# Substitutions in a minibinder against a minor capsid protein

The target is the minor capsid protein from Hominifimenecus microfluidus.

Target sequence: MRANSRIRINNGRLRQLTQASIRALEQTAEALHTEEVQAQVMPFDTGNLQNDSTFVDTEQSSKGTVSLVNATPYARRLYYHPEYEFQKDENPNAGAAWHEPWMAGGKKQKFAKNAFKEFYRREAGV

Starting binder sequence: DDDSGNLYLFLQRGIVKNKDGSLELRLRLIQADKKEPEKKVIKKVKKEEEKEEDADYNVFLIKN

Folding the sequences together gives this model.
Amino acid sequence: MRANSRIRINNGRLRQLTQASIRALEQTAEALHTEEVQAQVMPFDTGNLQNDSTFVDTEQSSKGTVSLVNATPYARRLYYHPEYEFQKDENPNAGAAWHEPWMAGGKKQKFAKNAFKEFYRREAGV
Amino acid sequence: DDDSGNLYLFLQRGIVKNKDGSLELRLRLIQADKKEPEKKVIKKVKKEEEKEEDADYNVFLIKN
């Protein structure tokens, strides 16, 4: 048997694993979106930020990049100004820096890693 | 890949501050043959977005 003449990389298994990681990344971002909505941490007056202008952008997912976007012209300002007074009628935990619990040092910092691992396992069939 | 099909994926999380006032929590996958990613790759991702970022990384081992 001449195994050397059949050393072709990029078999279907490798392609499947690449697609599985992209799908898992997208699903992780969707899970983070849901987590932050359910934690009621985003500024909420009319819902324009949280409900109308927060979404997962997958345009670059084939390059391994996905974003949870806060698309209002004021999101950046609210994120970095914890001294602002935020309405808490709809979101009792509203405040600045609403992504921080899910980032390094946050109370839920392991959520994204754990979600990605589970989604990848499902997508890769392992 | 020298260690029999092990593949490391790093999940980078960072904040992206856009000039139009919008904000993003960006997730990026980085594939590497080693457990620790190269710092140049990490800095290049940060520089592409006119931002100050707090980025962290999670390591996943993918077995073939």

Every structure and binding effect described here is a computational prediction, not a measurement.

## Design 1: Arg13→Met and Leu27→Ile

With Arg13→Met and Leu27→Ile in the binder, predicted affinity stays about level. The binder docks differently, however. Its Arg13 originally hydrogen-bonds to the backbone of target Trp102 and Gln109, whereas Met13 takes over Leu27's backbone pairing with target Val66. Ile27 only grazes the target. The rearrangement brings no advantage, so the starting sequence remains the baseline.

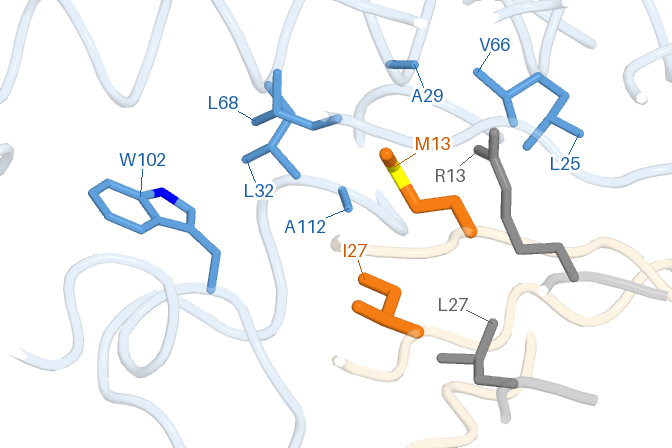
Arg13→Met and Leu27→Ile near target Leu32, Val66 and Trp102, with the old binder overlaid on the new pose, old side chains in gray, new ones in orange and target residues in blue. Here and below, any dashes link polar atoms that lie close in one sampled model; the discussion ignores those that don't recur across predictions.

## Design 2: Leu29→Phe and Asn58→Phe

Leu29→Phe and Asn58→Phe leave the modelled interaction about as strong as before. In the baseline, binder Leu29 sits against target Ser21, Leu25 and Phe116. Phe29 instead meets target Leu32, Met103 and Ala112 in another binding mode, while position 58 loses its contact with target Lys113. Neither substitution is kept.

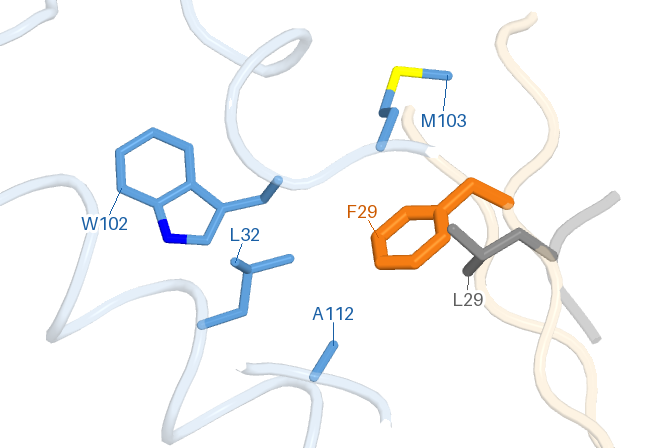
Leu29→Phe with target Leu32, Met103 and Ala112, the old binder superimposed on the new pose.

## Design 3: Leu23→Ser and Leu25→Arg

Combining Leu23→Ser with Leu25→Arg makes predicted affinity fall. Both leucines lie in the binder's third strand and pair with the target backbone. Leu23 also rests on target Tyr79 and Trp98, and Leu25 on target His99 and Met103. In the altered pose, Ser23 has no stable partner and Arg25 merely brushes target Ser21. Losing hydrophobic cover is a plausible cause, and the baseline stays.

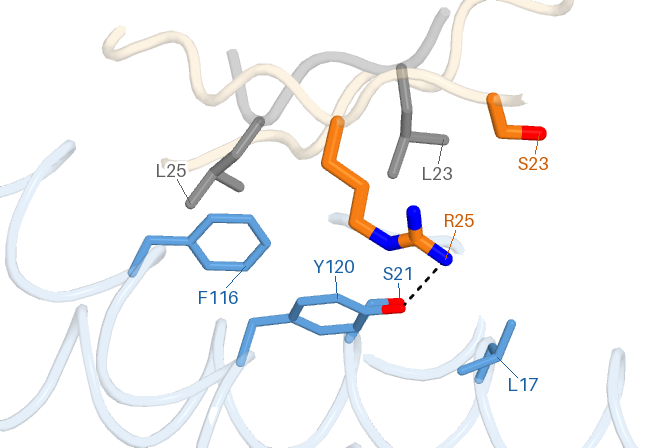
Leu25→Arg and Leu23→Ser with target Leu17, Ser21, Phe116 and Tyr120, the old binder overlaid on the new pose.

## Design 4: Leu29→Tyr and Ile62→Met

The pair Leu29→Tyr and Ile62→Met makes little difference to predicted affinity. The binder shifts, bringing Tyr29 to target Trp102 and Met103, while position 62 trades target Tyr120 for target Arg13 and Leu17. Both designs with a ring at 29 move, so the original site may not suit one, although each carries a second substitution. The baseline is unchanged.

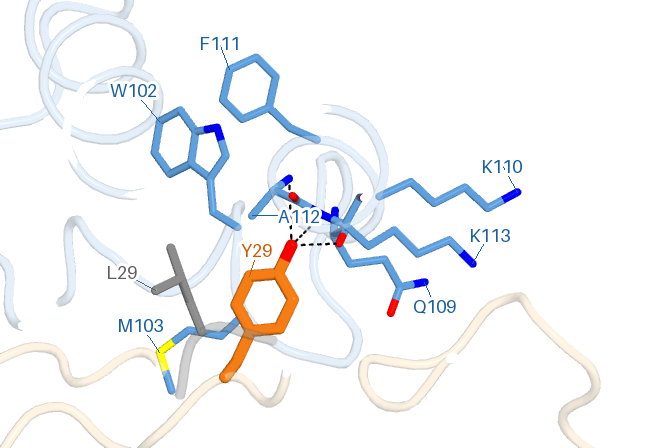
Leu29→Tyr beside target Trp102 and Met103, with the old binder placed on the new pose.

## Design 5: Leu29→Ile and Asp56→Glu

After Leu29→Ile and Asp56→Glu, the modelled interaction holds steady. Ile29 preserves the backbone hydrogen bond to target Gly64 and still touches target Leu25 and Phe116, as a similar aliphatic side chain might. Loop residue 56 moves from target Ala104 to neighbouring Met103. These conservative changes are not carried forward.

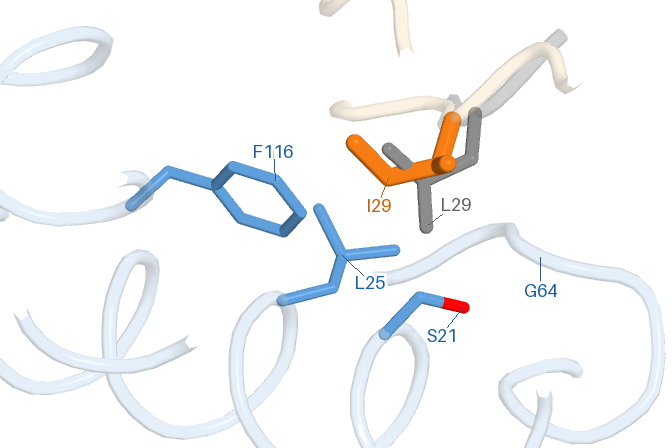
Leu29→Ile among target Ser21, Leu25, Gly64 and Phe116.

## Design 6: Leu23→Asp and Phe60→Tyr

Leu23→Asp with Phe60→Tyr gives roughly the baseline's predicted affinity. Binder Phe60 normally lies against target Lys113, Phe116 and Lys117, but the complex rearranges and neither new residue holds a lasting contact. These contacts do not explain why the loss costs nothing. The baseline stands.

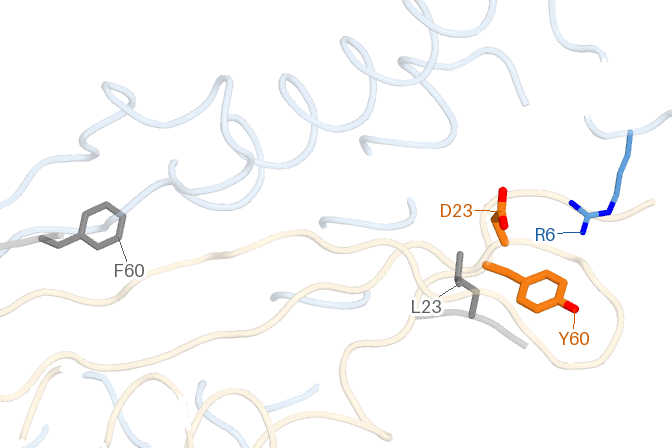
Leu23→Asp and Phe60→Tyr with target Arg6, the old binder superimposed on the new pose.

## Design 7: Ile15→Pro

With Ile15→Pro alone, the modelled interaction gets stronger. Ile15, in a binder loop, touches target Tyr79, His99 and Met103, and proline keeps only Tyr79. As the pose adjusts, binder Arg13 loses its hydrogen bonds, but binder Leu7 reaches target Phe116 and Tyr120, and binder Gln12 pairs with the backbone of target Ala104. Proline restricts backbone motion and may hold the loop in a shape that favors these contacts. This becomes the baseline.

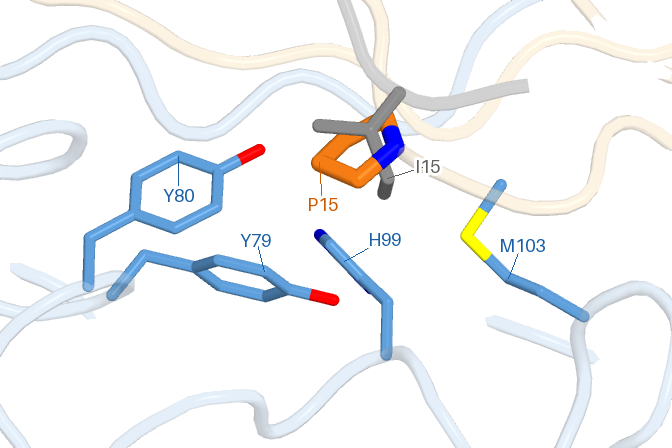
Ile15→Pro beside target Tyr79, Tyr80, His99 and Met103.

## Design 8: Gly14→Leu and Phe60→Leu

Adding Gly14→Leu and Phe60→Leu weakens the modelled interaction. Leu60 still meets target Lys113, but Leu14 finds no steady partner. Binder Gln12 loses its bond to target Ala104, and Pro15 leaves target Tyr79. New contacts from binder Arg13, including a salt bridge to target Glu100, apparently do not compensate. The loop may need glycine's backbone freedom, though that substitution is not tested alone. Both are dropped.

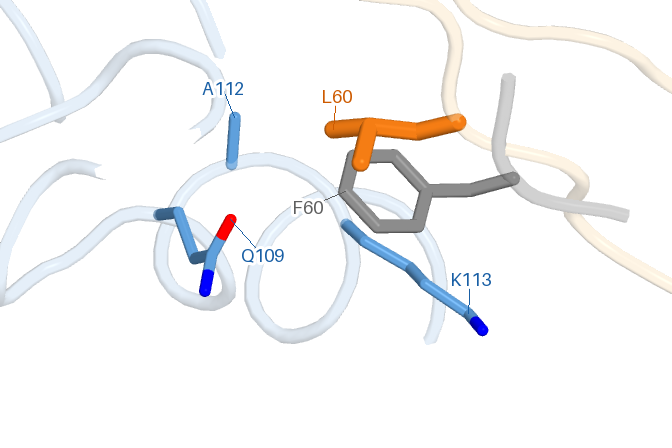
Phe60→Leu near target Gln109, Ala112 and Lys113.

## Design 9: Glu24→Asp and Lys63→Arg

Glu24→Asp and Lys63→Arg send predicted affinity sharply down. Binder Glu24 hydrogen-bonds to target Ser67 and lies against target Val69, while Asp24 holds neither in the resulting new pose. Position 63 has no stable contact before or after. Aspartate is one methylene shorter, so inadequate reach is a reasonable suspect. The baseline is retained.

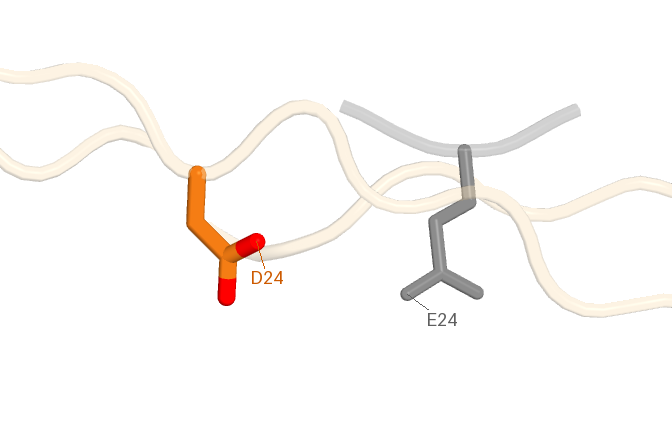
Glu24→Asp with the old binder overlaid on the new pose and no target residue close enough to show.

## Design 10: Gln12→Arg and Leu23→Ile

When Gln12→Arg and Leu23→Ile go in together, predicted affinity rises. Both positions keep their backbone bonds, to target Ala104 and Asn70 respectively. Ile23 stays against target Arg76, Tyr79 and Trp98, and exchanges packing with Ala75 for Asn70. Binder Pro15 also gains target Tyr80, and binder Leu25 gains target Leu32. Isoleucine's preference for strands could help, but the credit cannot be divided. Both substitutions join the baseline.

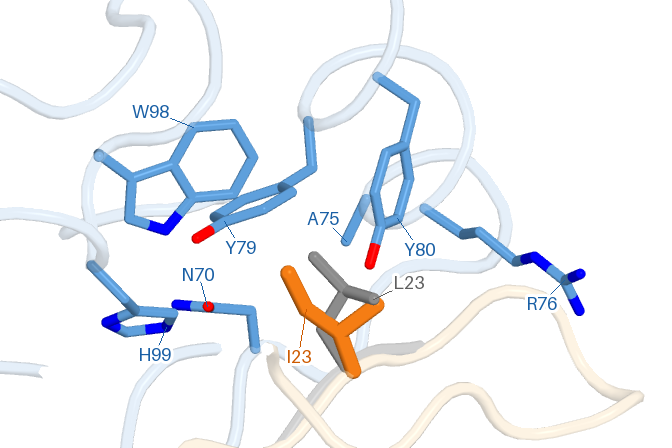
Leu23→Ile among target Asn70, Ala75, Arg76, Tyr79 and Trp98.

## Design 11: Lys17→Ile and Asn58→Ser

Lys17→Ile plus Asn58→Ser strengthens the modelled interaction. Ile17 covers target Arg76 and Tyr80 as lysine does, without placing a positive charge beside the arginine. Ser58 keeps asparagine's contact with target Ala104 and its hydrogen bond to target Gln109. Either reduced repulsion or a better fit of the smaller polar side chain could contribute, and both are carried forward.

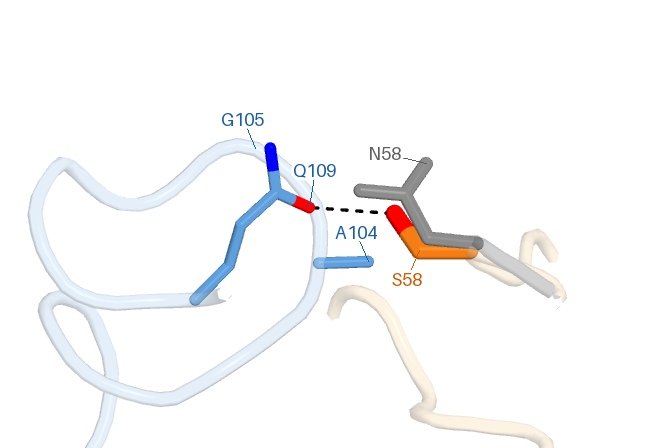
Asn58→Ser next to target Ala104, Gly105 and Gln109.

## Design 12: Ile17→Lys and Gln31→Glu

Making Ile17→Lys alongside Gln31→Glu leaves predicted affinity essentially unchanged. Lys17 touches the same target residues as isoleucine, and Glu31 retains glutamine's packing and backbone bond with target Arg15. This cautions against crediting the previous gain to Ile17 alone, although an acid near Arg15 could be masking a cost of the lysine. The baseline keeps Ile17 and Gln31.

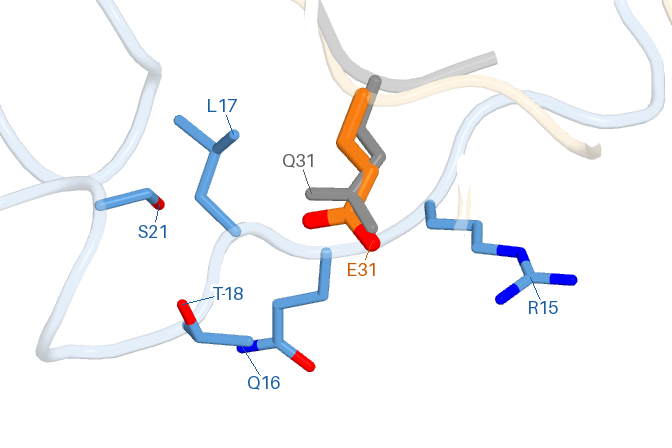
Gln31→Glu alongside target Arg15, Gln16 and Leu17.

## Design 13: Leu25→Phe and Arg28→Ser

With Leu25→Phe and Arg28→Ser, the modelled interaction gets much weaker. Binder Leu25 fits against target Leu32, His99 and Met103 while pairing with the backbone of target Leu68. Phe25 ends up on a different patch, at target Leu17, Ser21, Phe116 and Tyr120, and Ser28 loses arginine's hydrogen bond to the backbone of target Lys63. The ring may be too bulky for the original site. Neither change is kept.

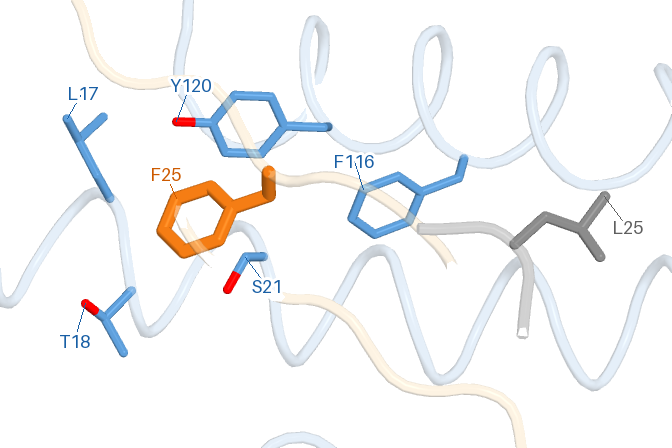
Leu25→Phe with target Leu17, Ser21, Phe116 and Tyr120, the old binder placed on the new pose.

## Design 14: Arg28→Tyr and Glu49→Asn

Arg28→Tyr and Glu49→Asn raise predicted affinity. Tyr28 gives up the bond to target Lys63 and rests against target Thr65, while binder Arg26 gains a hydrogen bond to target Ser67. Position 49, in the binder's helix, has no steady contact in either form. An aromatic ring covering the neighbouring strand is the more direct explanation, though removing the charge at 49 may also matter. This is the new baseline.

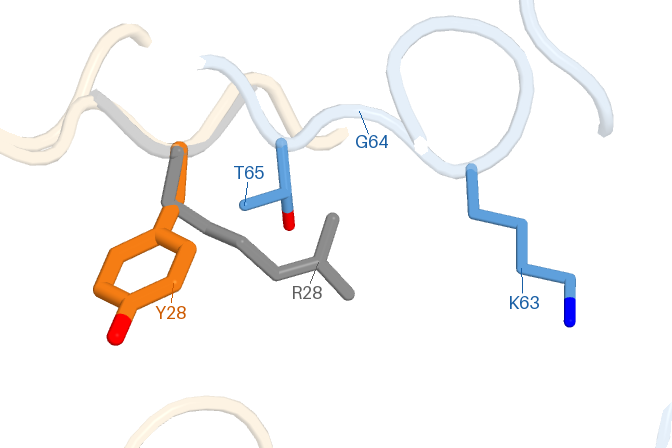
Arg28→Tyr beside target Lys63, Gly64 and Thr65.

## Design 15: Leu11→Tyr and Leu25→Met

On introducing Leu11→Tyr and Leu25→Met, predicted affinity falls. Tyr11 keeps target Met103, adds Ala112 and hydrogen-bonds to the backbone of Gln109. Met25 retains leucine's partners and adds target Trp102. The contacts do not account for the decline, which might reflect crowding or the cost of immobilizing a flexible methionine. Both leucines stay.

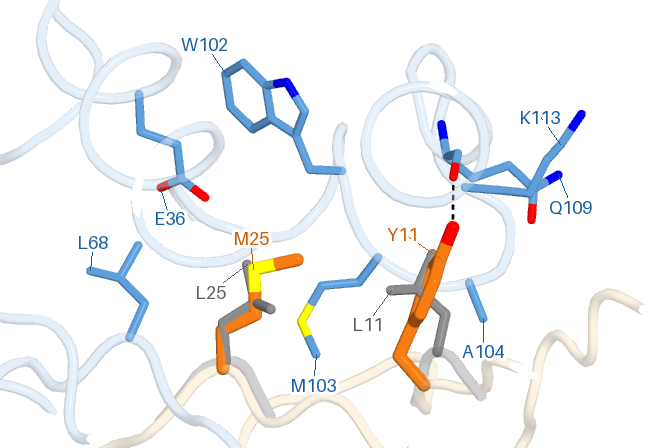
Leu25→Met and Leu11→Tyr near target Leu68, Trp102, Met103 and Gln109.

## Design 16: Gln31→Leu

The single substitution Gln31→Leu greatly weakens the modelled interaction. Gln31 lies along target Arg15 and pairs with its backbone, whereas Leu31 sits on target Tyr79 and Met103 in a different arrangement. Since glutamate preserves the Arg15 contacts, this position seems to need a polar side chain, with leucine perhaps encouraging a competing pose. The baseline keeps glutamine.

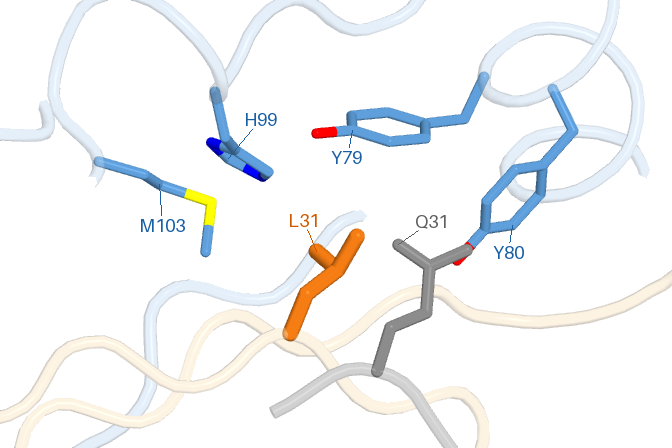
Gln31→Leu with target Tyr79 and Met103, the old binder overlaid on the new pose.

## Design 17: Pro15→Phe and Ser58→Gln

Pro15→Phe together with Ser58→Gln produces a steep fall in predicted affinity. Position 15 moves from target Tyr79 to Ser21, and Gln58 bonds to the backbone of target Gln109 but loses Ala104. The shift also pulls binder Leu7 off target Phe116 and Tyr120, contacts that first appear with proline. A less constrained loop or extra bulk at either site could be responsible. The design is set aside.

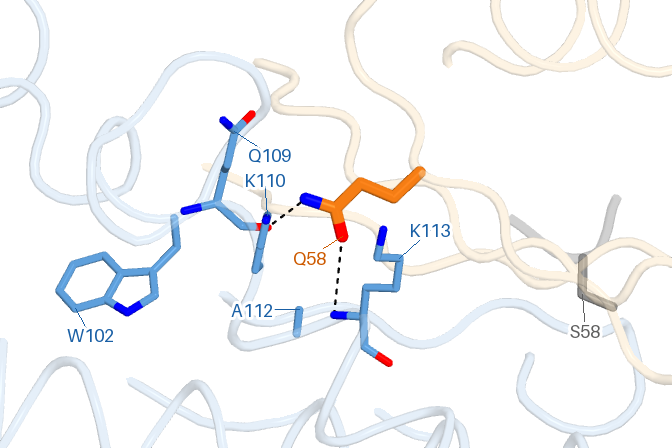
Ser58→Gln near target Trp102, Gln109 and Lys113, the old binder superimposed on the new pose.

## Design 18: Arg12→Met and Ile30→Leu

Following Arg12→Met and Ile30→Leu, the modelled interaction is far weaker. Met12 touches target Met103 and Ala112 but lacks the backbone bond to Ala104, and Leu30 loses isoleucine's contact with target Leu14. Binder Tyr8 and Phe10 engage the target as Leu7 and Leu9 lose contacts, suggesting that the first strand now presents its other face. Neither substitution can be singled out, and the baseline stands.

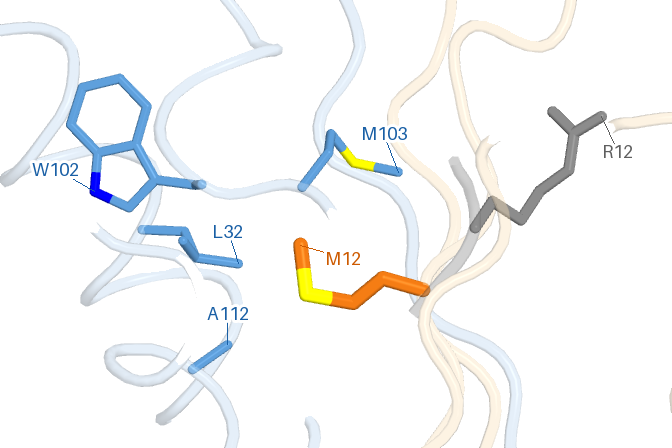
Arg12→Met among target Leu32, Trp102, Met103 and Ala112.

## The resulting binder

Design 14 is the best overall, with predicted affinity far above the start and a confidently modelled interface. It carries Gln12→Arg, Ile15→Pro, Lys17→Ile, Leu23→Ile, Arg28→Tyr, Glu49→Asn and Asn58→Ser.

Final sequence: DDDSGNLYLFLRRGPVINKDGSIELRLYLIQADKKEPEKKVIKKVKKENEKEEDADYSVFLIKN

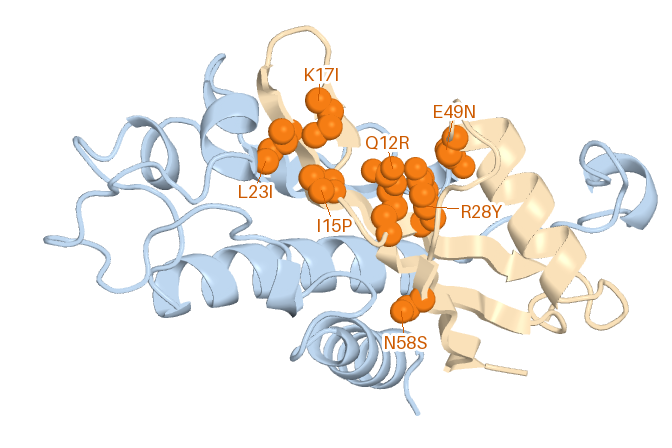
The whole final complex, with the target in pale blue, the binder in pale orange and side chains that differ from the start as orange spheres.

## What this target wants from a binder

The predictions favor a binder strand that pairs with the target's backbone, with binder positions 23, 25, 27 and 29 bonding to target Asn70, Leu68, Val66 and Gly64. Aliphatic side chains suit this face: isoleucine at 23, leucine at 25 and 27, and either at 29. On the opposite face, binder Glu24 and Arg26 hydrogen-bond to target Ser67, and Tyr28 covers target Thr65. Binder Ile30 and a polar residue at 31 extend the interface to target Leu14 and Arg15.

Around that strand, the models favor the binder's Gly14 and Pro15 loop, with Leu7 against target Phe116 and Tyr120 and the backbone of Arg12 bonded to target Ala104. A small polar residue at binder position 58 suits target Gln109, while either isoleucine or lysine at 17 can cover target Arg76 and Tyr80.

The clearest thing to avoid is leucine at binder position 31. With less certainty, because the substitutions come in pairs, the predictions also argue against replacing binder Leu25 with a charged, aromatic or longer side chain, shortening Glu24, putting bulky residues at 14 or 15, or combining Met12 with Leu30.